# Changing an antibody Fv against a Clostridium UPF0122 protein

The target was the Clostridium UPF0122 protein HMPREF1092_00999: MEDRVEVSLLMDCYSPLLTEKQRNIMEMYYNEDLSLAEIAEINKTSRQAIHDVIKRCSKQLLAYENKLNLLQKSLNREEKIISILDDLKKKYSINTEEYDMLKEELEDL

The starting Fv, numbered sequentially along each chain, was: VH: EVKLVESGGGLVAPGGSLKLSCAASGFNVEFGMVSWVRQTPEKRLEWVAYIIFIVNRTYYPDTVKGRFTISRDNAKNTLYLQMSSLKSEDTAIYYCIRLGNNISYWGQGTTLTVSS VL: DVLMTQTPLSLPVSLGDQASISCRSSQTLLRKRGKQLFEWYLQKPGQSPKLLIYRVSKRASGVPDRFSGSGSGTDFTLKISRVEAEDLGVYYCFQLYRHPLTFGGGTKLEIK

A model of the two together, with the target as the first chain:
């Protein structure tokens, strides 16, 4: 996976579908700032093996989105929530704190 | 390696239209995230168009929404920014950008001047 | 829109000094999981901006270890441990989490 934003978005949606080993390797690489060499040492394997796992996990995440569309649906939901809340703010004078609380609660659904 | 070359800038009257091009090499524009960022004469950086390719979703700030359209031609490995209803505040250097994992690639920029 | 406010606007230094640049966002950049999508760029005179720091604290490709990033939520900091002549230019913070994506107004690092 070459794009640092796309990986973050896909992991938000699909990391539970990865095996524990795959998830741990991906988190070490993208979230914990570990090098391939460091991850390889922890997992008692080669740098190339770790690189291959990361590449395969990235393809799996893309395949999940192609099948399930969870990221697409999440972005659509956020836009709809914002549209609804903006309309309510205009009509009922909701302050910024209330707006942000409602947005956060609705996005958790 | 990865290279981005913008073209199509120039002088345009207010209300006019212009299409910018970004020729890419070293990666496929069909995959990954690419965008347009402009730098105003005051040196402010403004993101004006953005694609998330995995969901084929485009984003624009309100300042350009409805006037600017980002698109791509995969056969030519080229990105475009179609601009219409141009205003003087659209005067800027326009950069094409590709995000990598630990690097960001920027072109040299192409200059748009909107003036009567 | 998320407003990104940088301080100072101009930072005069002597070579070898430590430098610190602040960026404050008008909305939190915290995520449910993963590191925050917050970056620092350097634009040297006559060049396009270049990525220095991504995900708050990770150095981009080829960036020396004298650059470090830190922060969370709404407050972020870039530090340069020993300023060199090649570090002079304008520094921008950037958030990639909330749409529209927004840059800070810039901090010019220059010689006293």
């Amino acid at each position: 996976m070459e794009d640092r934003v796309e990986v973050s978005l896909l992991m938000d949606c699909y990391s539970p579908l990865l095996t524990e080993k795959q998830r741990n390797i991906m988190e070490m690489y993208y979230n914990e700032d570990l090098s391939l060499a460091e991850i390889a040492e922890i997992n008692k394997t080669s740098r190339q093996a770790i690189h291959d796992v990361i590449k395969r996990c990235s393809k799996q995440l893309l395949a999940y989105e192609n099948k399930l569309n969870l990221l697409q649906k999440s972005l659509n939901r956020e836009e709809k929530i914002i549209s609804i809340l903006d309309d309510l703010k205009k009509k009922y004078s909701i302050n910024t704190e209330e707006y942000d609380m409602l947005k956060e609660e609705l996005e958790d659904l | 390696e990865v290279k981005l070359v913008e073209s199509g800038g120039g002088l345009v009257a207010p209300g006019g239209s212009l299409k910018l091009s970004c020729a890419a090499s070293g990666f496929n524009v069909e995959f990954g995230m690419v965008s347009w960022v402009r730098q105003t004469p005051e040196k402010r950086l403004e993101w004006v168009a953005y694609i998330i390719f995995i969901v084929n979703r485009t984003y624009y700030p309100d300042t350009v929404k409805g006037r600017f359209t980002i698109s791509r031609d995969n056969a030519k490995n080229t990105l475009y920014l179609q601009m219409s209803s141009l205003k003087s505040e659209d005067t800027a250097i326009y950069y094409c950008i590709r995000l990598g994992n630990n690097i960001s690639y920027w072109g040299q920029g192409t200059t748009l001047t909107v003036s009567s | 829109d998320v407003l990104m406010t940088q301080t100072p606007l101009s930072l005069p230094v002597s070579l070898g000094d430590q430098a610190s640049i602040s960026c404050r966002s008008s909305q939190t950049l915290l995520r449910k999981r993963g590191k925050q999508l917050f970056e620092w760029y350097l634009q040297k005179p006559g060049q396009s901006p270049k990525l220095l720091i991504y995900r708050v604290s990770k150095r981009a490709s080829g960036v020396p270890d004298r650059f470090s990033g830190s922060g969370s939520g709404t407050d972020f900091t870039l530090k340069i441990s020993r300023v060199e002549a090649e570090d002079l230019g304008v520094y921008y913070c950037f958030q990639l989490y909330r749409h529209p994506l927004t840059f800070g107004g810039g901090t010019k690092l220059e010689i006293k």

Every structure and every effect on binding described here came from a model's predictions, not from measurement.

## The loops around the target's first helix

The first mutant was heavy L99P + light R33S. Heavy L99 only grazed target residues E2 to V5, and light R33 grazed target D12, S15 and P16. The pair was predicted to diminish binding relative to the start, which remained the running best. The model found no reliable placement, so contacts could not explain why, although proline may have distorted CDR-H3.

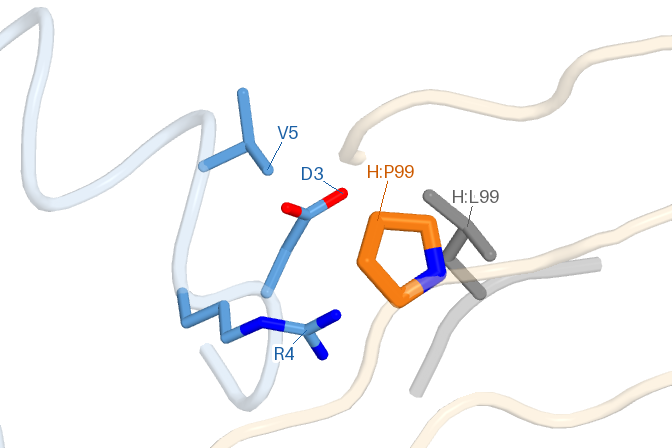
Heavy L99P beside target D3, R4 and V5, with the old side chain gray, the new one orange and target residues blue. The close-ups each come from a single predicted structure, whose polar contacts are dashed; the discussion ignores those that don't recur across predictions.

Next came heavy I54V + light K58N. Heavy I54 lay against target E6, L10, L62 and L71, and light K58 against target D33. The mutant came out about level in the prediction. Valine traded target L71 for E65 and added a backbone hydrogen bond to E6, while asparagine bonded to the target N31 backbone. The leucine-rich patch apparently accepted a smaller hydrophobic residue, but neither change was kept.

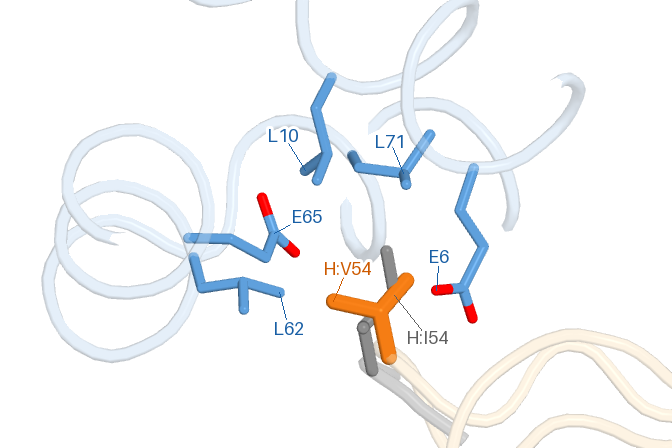
Heavy I54V among target E6, L10, L62, E65 and L71.

Heavy G32V + light R31Y replaced a glycine near target D3 and E6, and an arginine that formed a salt bridge with target D12 and a hydrogen bond to the S8 backbone. By the model, this mutant was less likely to bind. Its pose was uncertain, but tyrosine lacks the charge to pair with aspartate, a plausible cost.

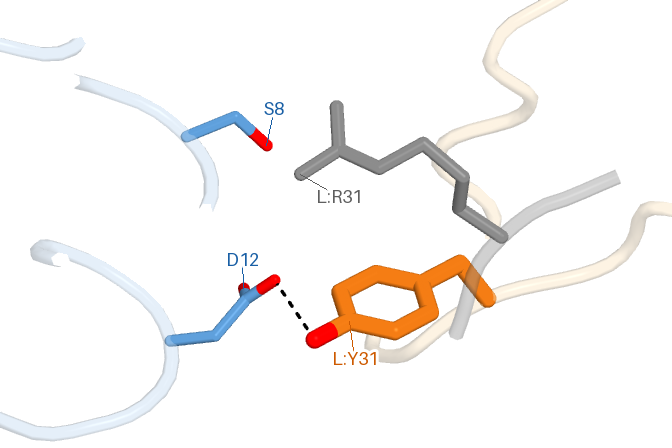
Light R31Y with target S8 and D12.

In heavy G32K + heavy G100V + light E39D, the same glycine changed along with two partners of target R4: heavy G100 had bonded to it through the backbone, and light E39 through a salt bridge. Predicted binding was essentially unchanged, and the start stayed. Aspartate preserved the bridge, lysine bonded to the target M1 backbone, and valine merely brushed target M1 and D3. Target R4 also lost its bonds to heavy I103 and S104 but gained one to heavy N101, so gains may have offset losses.

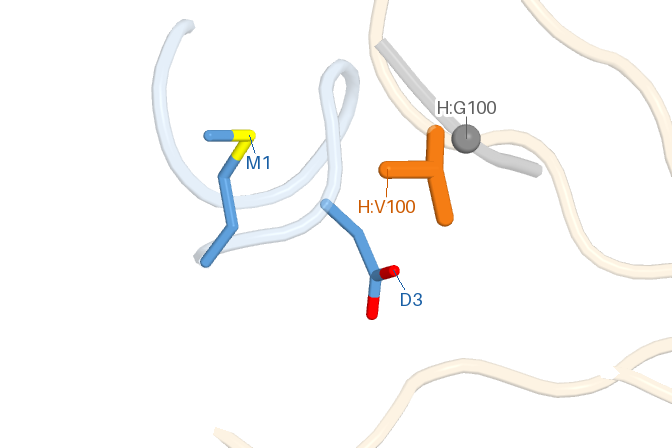
Heavy G100V near target M1 and D3, with the old binder laid onto the new pose.

Light R31Y + light Y54E removed the arginine paired with target D12 and a framework tyrosine resting against target R4. This came out behind in the prediction, without a dependable pose. Both mutants containing light R31Y had now fallen back, suggesting that the salt bridge mattered, though neither isolated it.

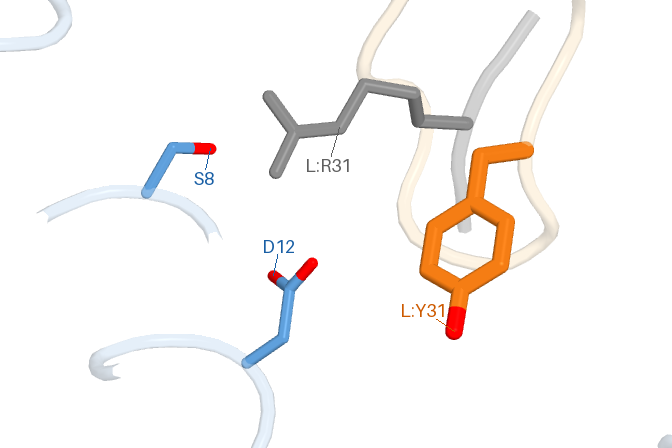
Light R31Y beside target S8 and D12.

Heavy N101R + light E39N altered a residue bonded backbone to backbone with target E2, and the glutamate paired with target R4. Binding was predicted to diminish, and no trustworthy pose emerged. Since aspartate had been tolerated at light 39, losing the negative charge was a likely cause, perhaps compounded by adding an arginine near target R4.

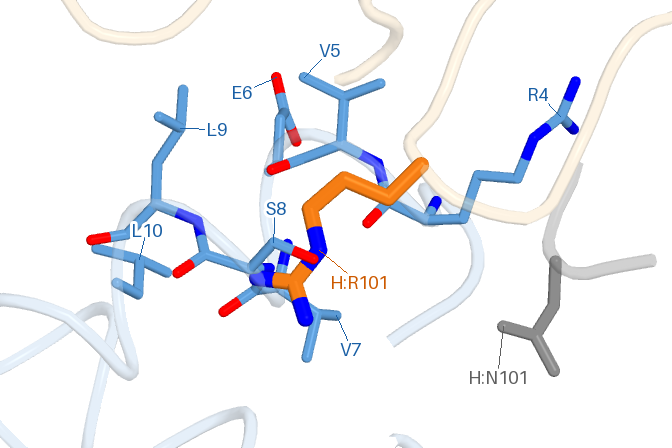
Heavy N101R with target R4 through L10, the mutant laid onto the earlier design's pose.

Heavy I54L + heavy G100F + light R55M changed the isoleucine on the target's leucine patch, the glycine bonded to target R4, and an arginine hydrogen-bonded to target S8 and the Y30 backbone. The model judged the mutant less likely to bind and could not place it reliably. Methionine cannot reproduce arginine's hydrogen bonds, and phenylalanine may have crowded CDR-H3.

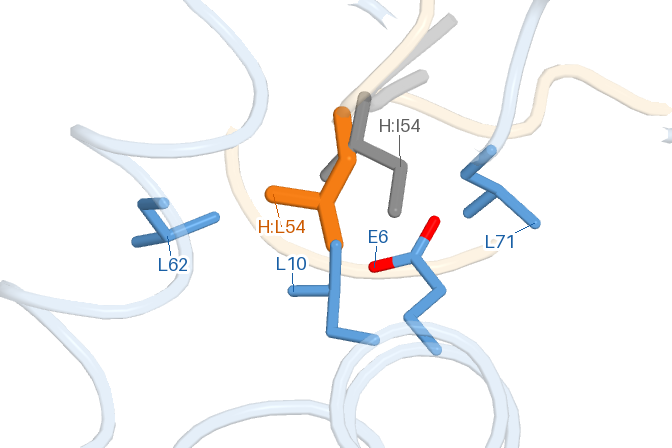
Heavy I54L among target E6, L10, L62 and L71.

## Heavy-chain packing and the neighboring contacts

In heavy N101Q + light R98K, the old asparagine had bonded to the target E2 backbone, and the arginine had sat near the like-charged target K103. The prediction was about even, so neither change was carried forward. Glutamine kept the backbone bond and reached the backbones of target Y29 and Y30, while lysine skimmed target E104. Extra hydrogen bonds may have added little because polar groups must give up water to form them.

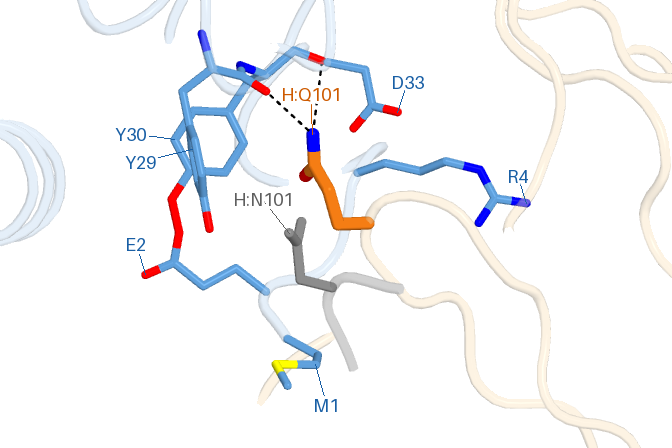
Heavy N101Q with target M1, E2, R4, Y29, Y30 and D33.

Heavy M33F + heavy I54V + light Y54G replaced side chains lying against target D3, the leucine patch and target R4, respectively. The combination was predicted to boost binding and became the running best. Heavy F33 retained target D3, reached V5 and added a backbone hydrogen bond to E6. Heavy V54 also bonded to target E6, heavy I52 settled against target E6 and L9, and light G54 made no lasting contact. A closer fit along the first helix probably helped, though no single change could take the credit.

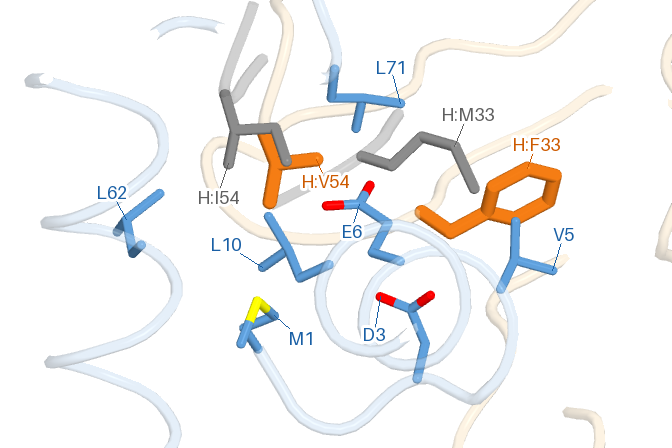
Heavy I54V and heavy M33F with target M1, D3, V5, E6, L10, L62 and L71.

On that background came heavy R57N + heavy Y59N + heavy L99W. Heavy R57 had hydrogen-bonded to target Q72 and N76, leaned on L75 and formed a salt bridge with E79. Heavy Y59 had grazed target L75, and heavy L99 target D3 to V5. The mutant came out far behind in the prediction, with no credible pose. Short, neutral asparagine probably could not replace the arginine's network, and tryptophan may have been too bulky.

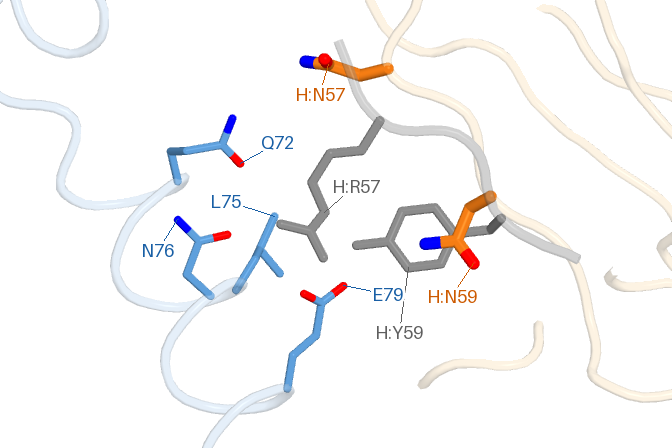
Heavy R57N and heavy Y59N near target Q72, L75, N76 and E79, the mutant laid onto the earlier design's pose.

Heavy F53A + heavy L99Y changed that loosely engaged leucine again, along with a phenylalanine that touched target L62 and bonded through its backbone to target E6. This mutant was more likely to bind, by the model, and became the running best. Alanine kept the backbone bond, which needs no ring, and tyrosine nestled against target R4 and V5. Heavy R98 gained a salt bridge with target D3, while light K35 lost one with target E32. Tyrosine may have filled space that leucine left open, though its effect was not separated from alanine's.

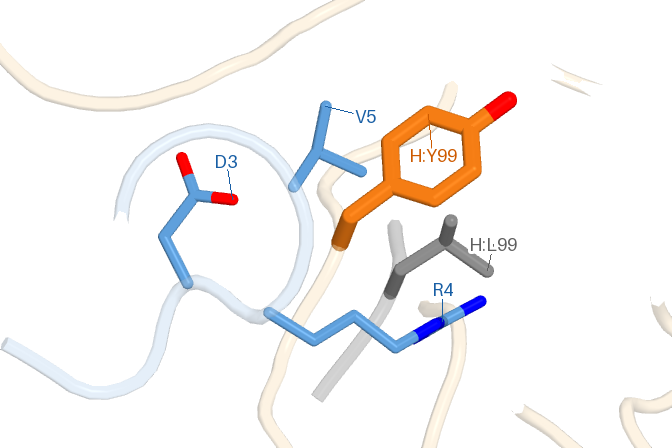
Heavy L99Y beside target D3, R4 and V5.

## The target loop beyond Y30 and the interface rim

In heavy N101Q + light K35R, the old asparagine had contacted target E2, Y29 and Y30, and the lysine had rested on target N31. The pair was predicted to diminish binding. Glutamine added a hydrogen bond to target D33, and arginine one to the target N31 backbone. However, heavy F33 lost its bond to target E6, light K58 its bond to target Y29, and light R59 its salt bridge with target D33. Those losses apparently outweighed the local gains.

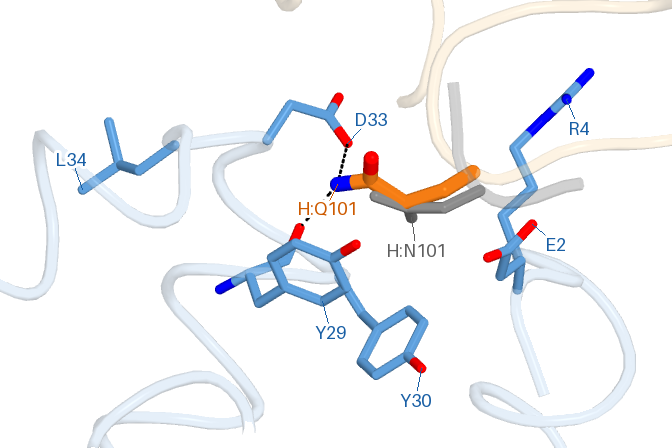
Heavy N101Q with target E2, R4, Y29, Y30, D33 and L34.

Heavy I52L + light K35R combined the same change beside target N31 with replacement of an isoleucine touching target E6 and L9. It came out behind in the prediction. Leucine kept both contacts and arginine again bonded to target N31, but heavy F33 lost its bond to target E6, and heavy V54 lost target L62 and E65. Different branching may have shifted CDR-H2, although light K35R could also have been responsible.

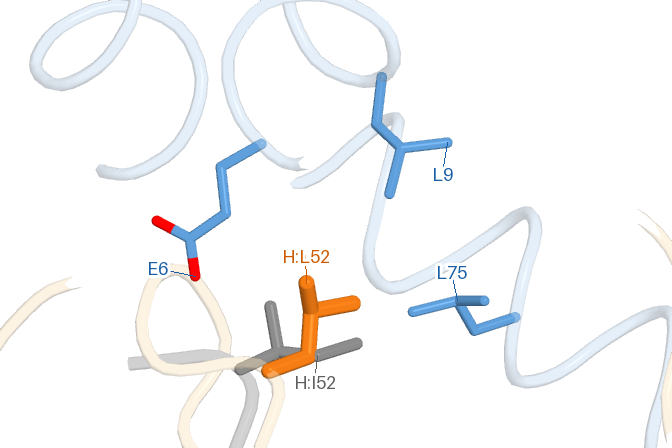
Heavy I52L near target E6, L9 and L75.

Heavy N101Q + light G54Y lengthened the residue beside target Y29 and Y30 and restored tyrosine where glycine had no stable partner. The model made this mutant less likely to bind. Tyrosine regained target R4 and glutamine reached target D33, yet the bonds from heavy F33 to target E6 and light K58 to target Y29 disappeared again. The repetition pointed toward glutamine without clearing tyrosine.

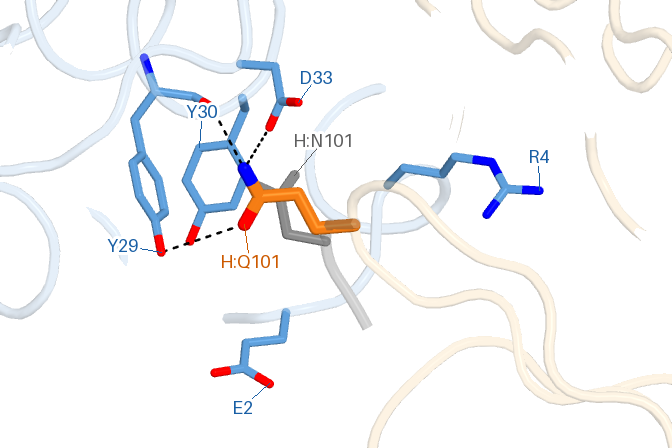
Heavy N101Q beside target E2, R4, Y29, Y30 and D33.

Heavy N101Q + light R33N paired that CDR-H3 change with removal of an arginine lying against target P16. Predicted binding diminished. Glutamine kept the old contacts, light N33 only brushed target D12, and heavy F33 once more lost its bond to target E6. The starting design had lacked that bond, which might explain why glutamine had been tolerated there.

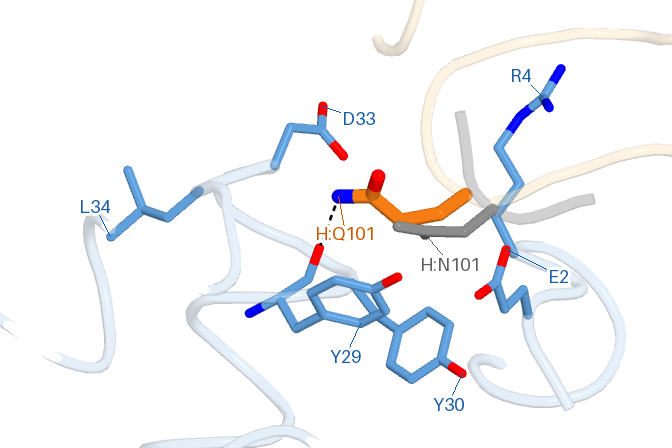
Heavy N101Q among target E2, R4, Y29, Y30, D33 and L34.

Heavy V29S + light Q36N changed two residues with no persistent target contact. The mutant came out ahead in the prediction and became the running best. Neither new residue engaged the target, while heavy V54 lost target E65 and heavy R98 lost its salt bridge with target D3. The contacts did not explain the gain; an effect on loop shape was one possibility.

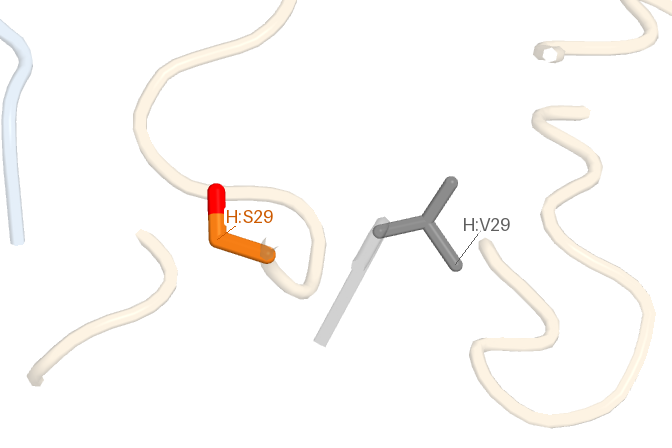
Heavy V29S, with the old binder laid onto the new pose and no target residue close enough to draw.

## The whole interface

The overall best carried heavy V29S + M33F + F53A + I54V + L99Y and light Q36N + Y54G. It came out far ahead of the start in the prediction, with moderate confidence in its modelled interface.

Its sequence was: VH: EVKLVESGGGLVAPGGSLKLSCAASGFNSEFGFVSWVRQTPEKRLEWVAYIIAVVNRTYYPDTVKGRFTISRDNAKNTLYLQMSSLKSEDTAIYYCIRYGNNISYWGQGTTLTVSS VL: DVLMTQTPLSLPVSLGDQASISCRSSQTLLRKRGKNLFEWYLQKPGQSPKLLIGRVSKRASGVPDRFSGSGSGTDFTLKISRVEAEDLGVYYCFQLYRHPLTFGGGTKLEIK

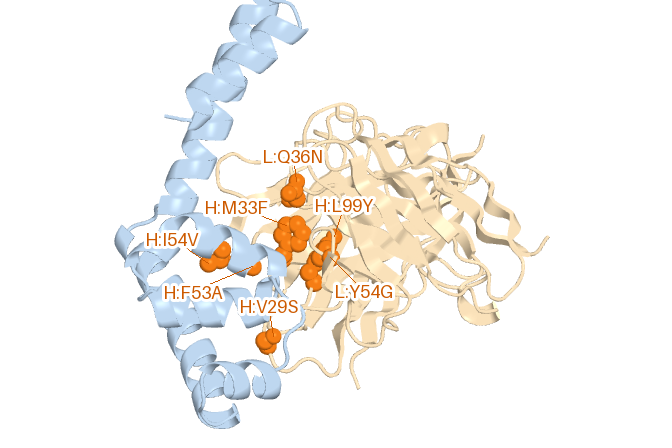
The final complex, with the target pale blue, the binder pale orange and side chains that differ from the start as orange spheres.

The predictions favored complementary charges: an acid at light 39 for target R4, and arginines at light 31 and heavy 57 for target D12 and E79. They also favored combinations with aromatic residues at heavy 33 and 99 against target V5, and compact hydrophobic residues at heavy 54 and 55 on the leucine patch. Backbone hydrogen bonds from heavy 33, 53 and 54 held target E6, while heavy N101 and light R55, K58 and R59 engaged target Y29 to D33.

Because changes always came in groups, the warnings were tentative. The predictions disfavored mutants that neutralized those charge partners, put proline or tryptophan at heavy 99, or gained peripheral hydrogen bonds while losing the bond between heavy F33 and target E6.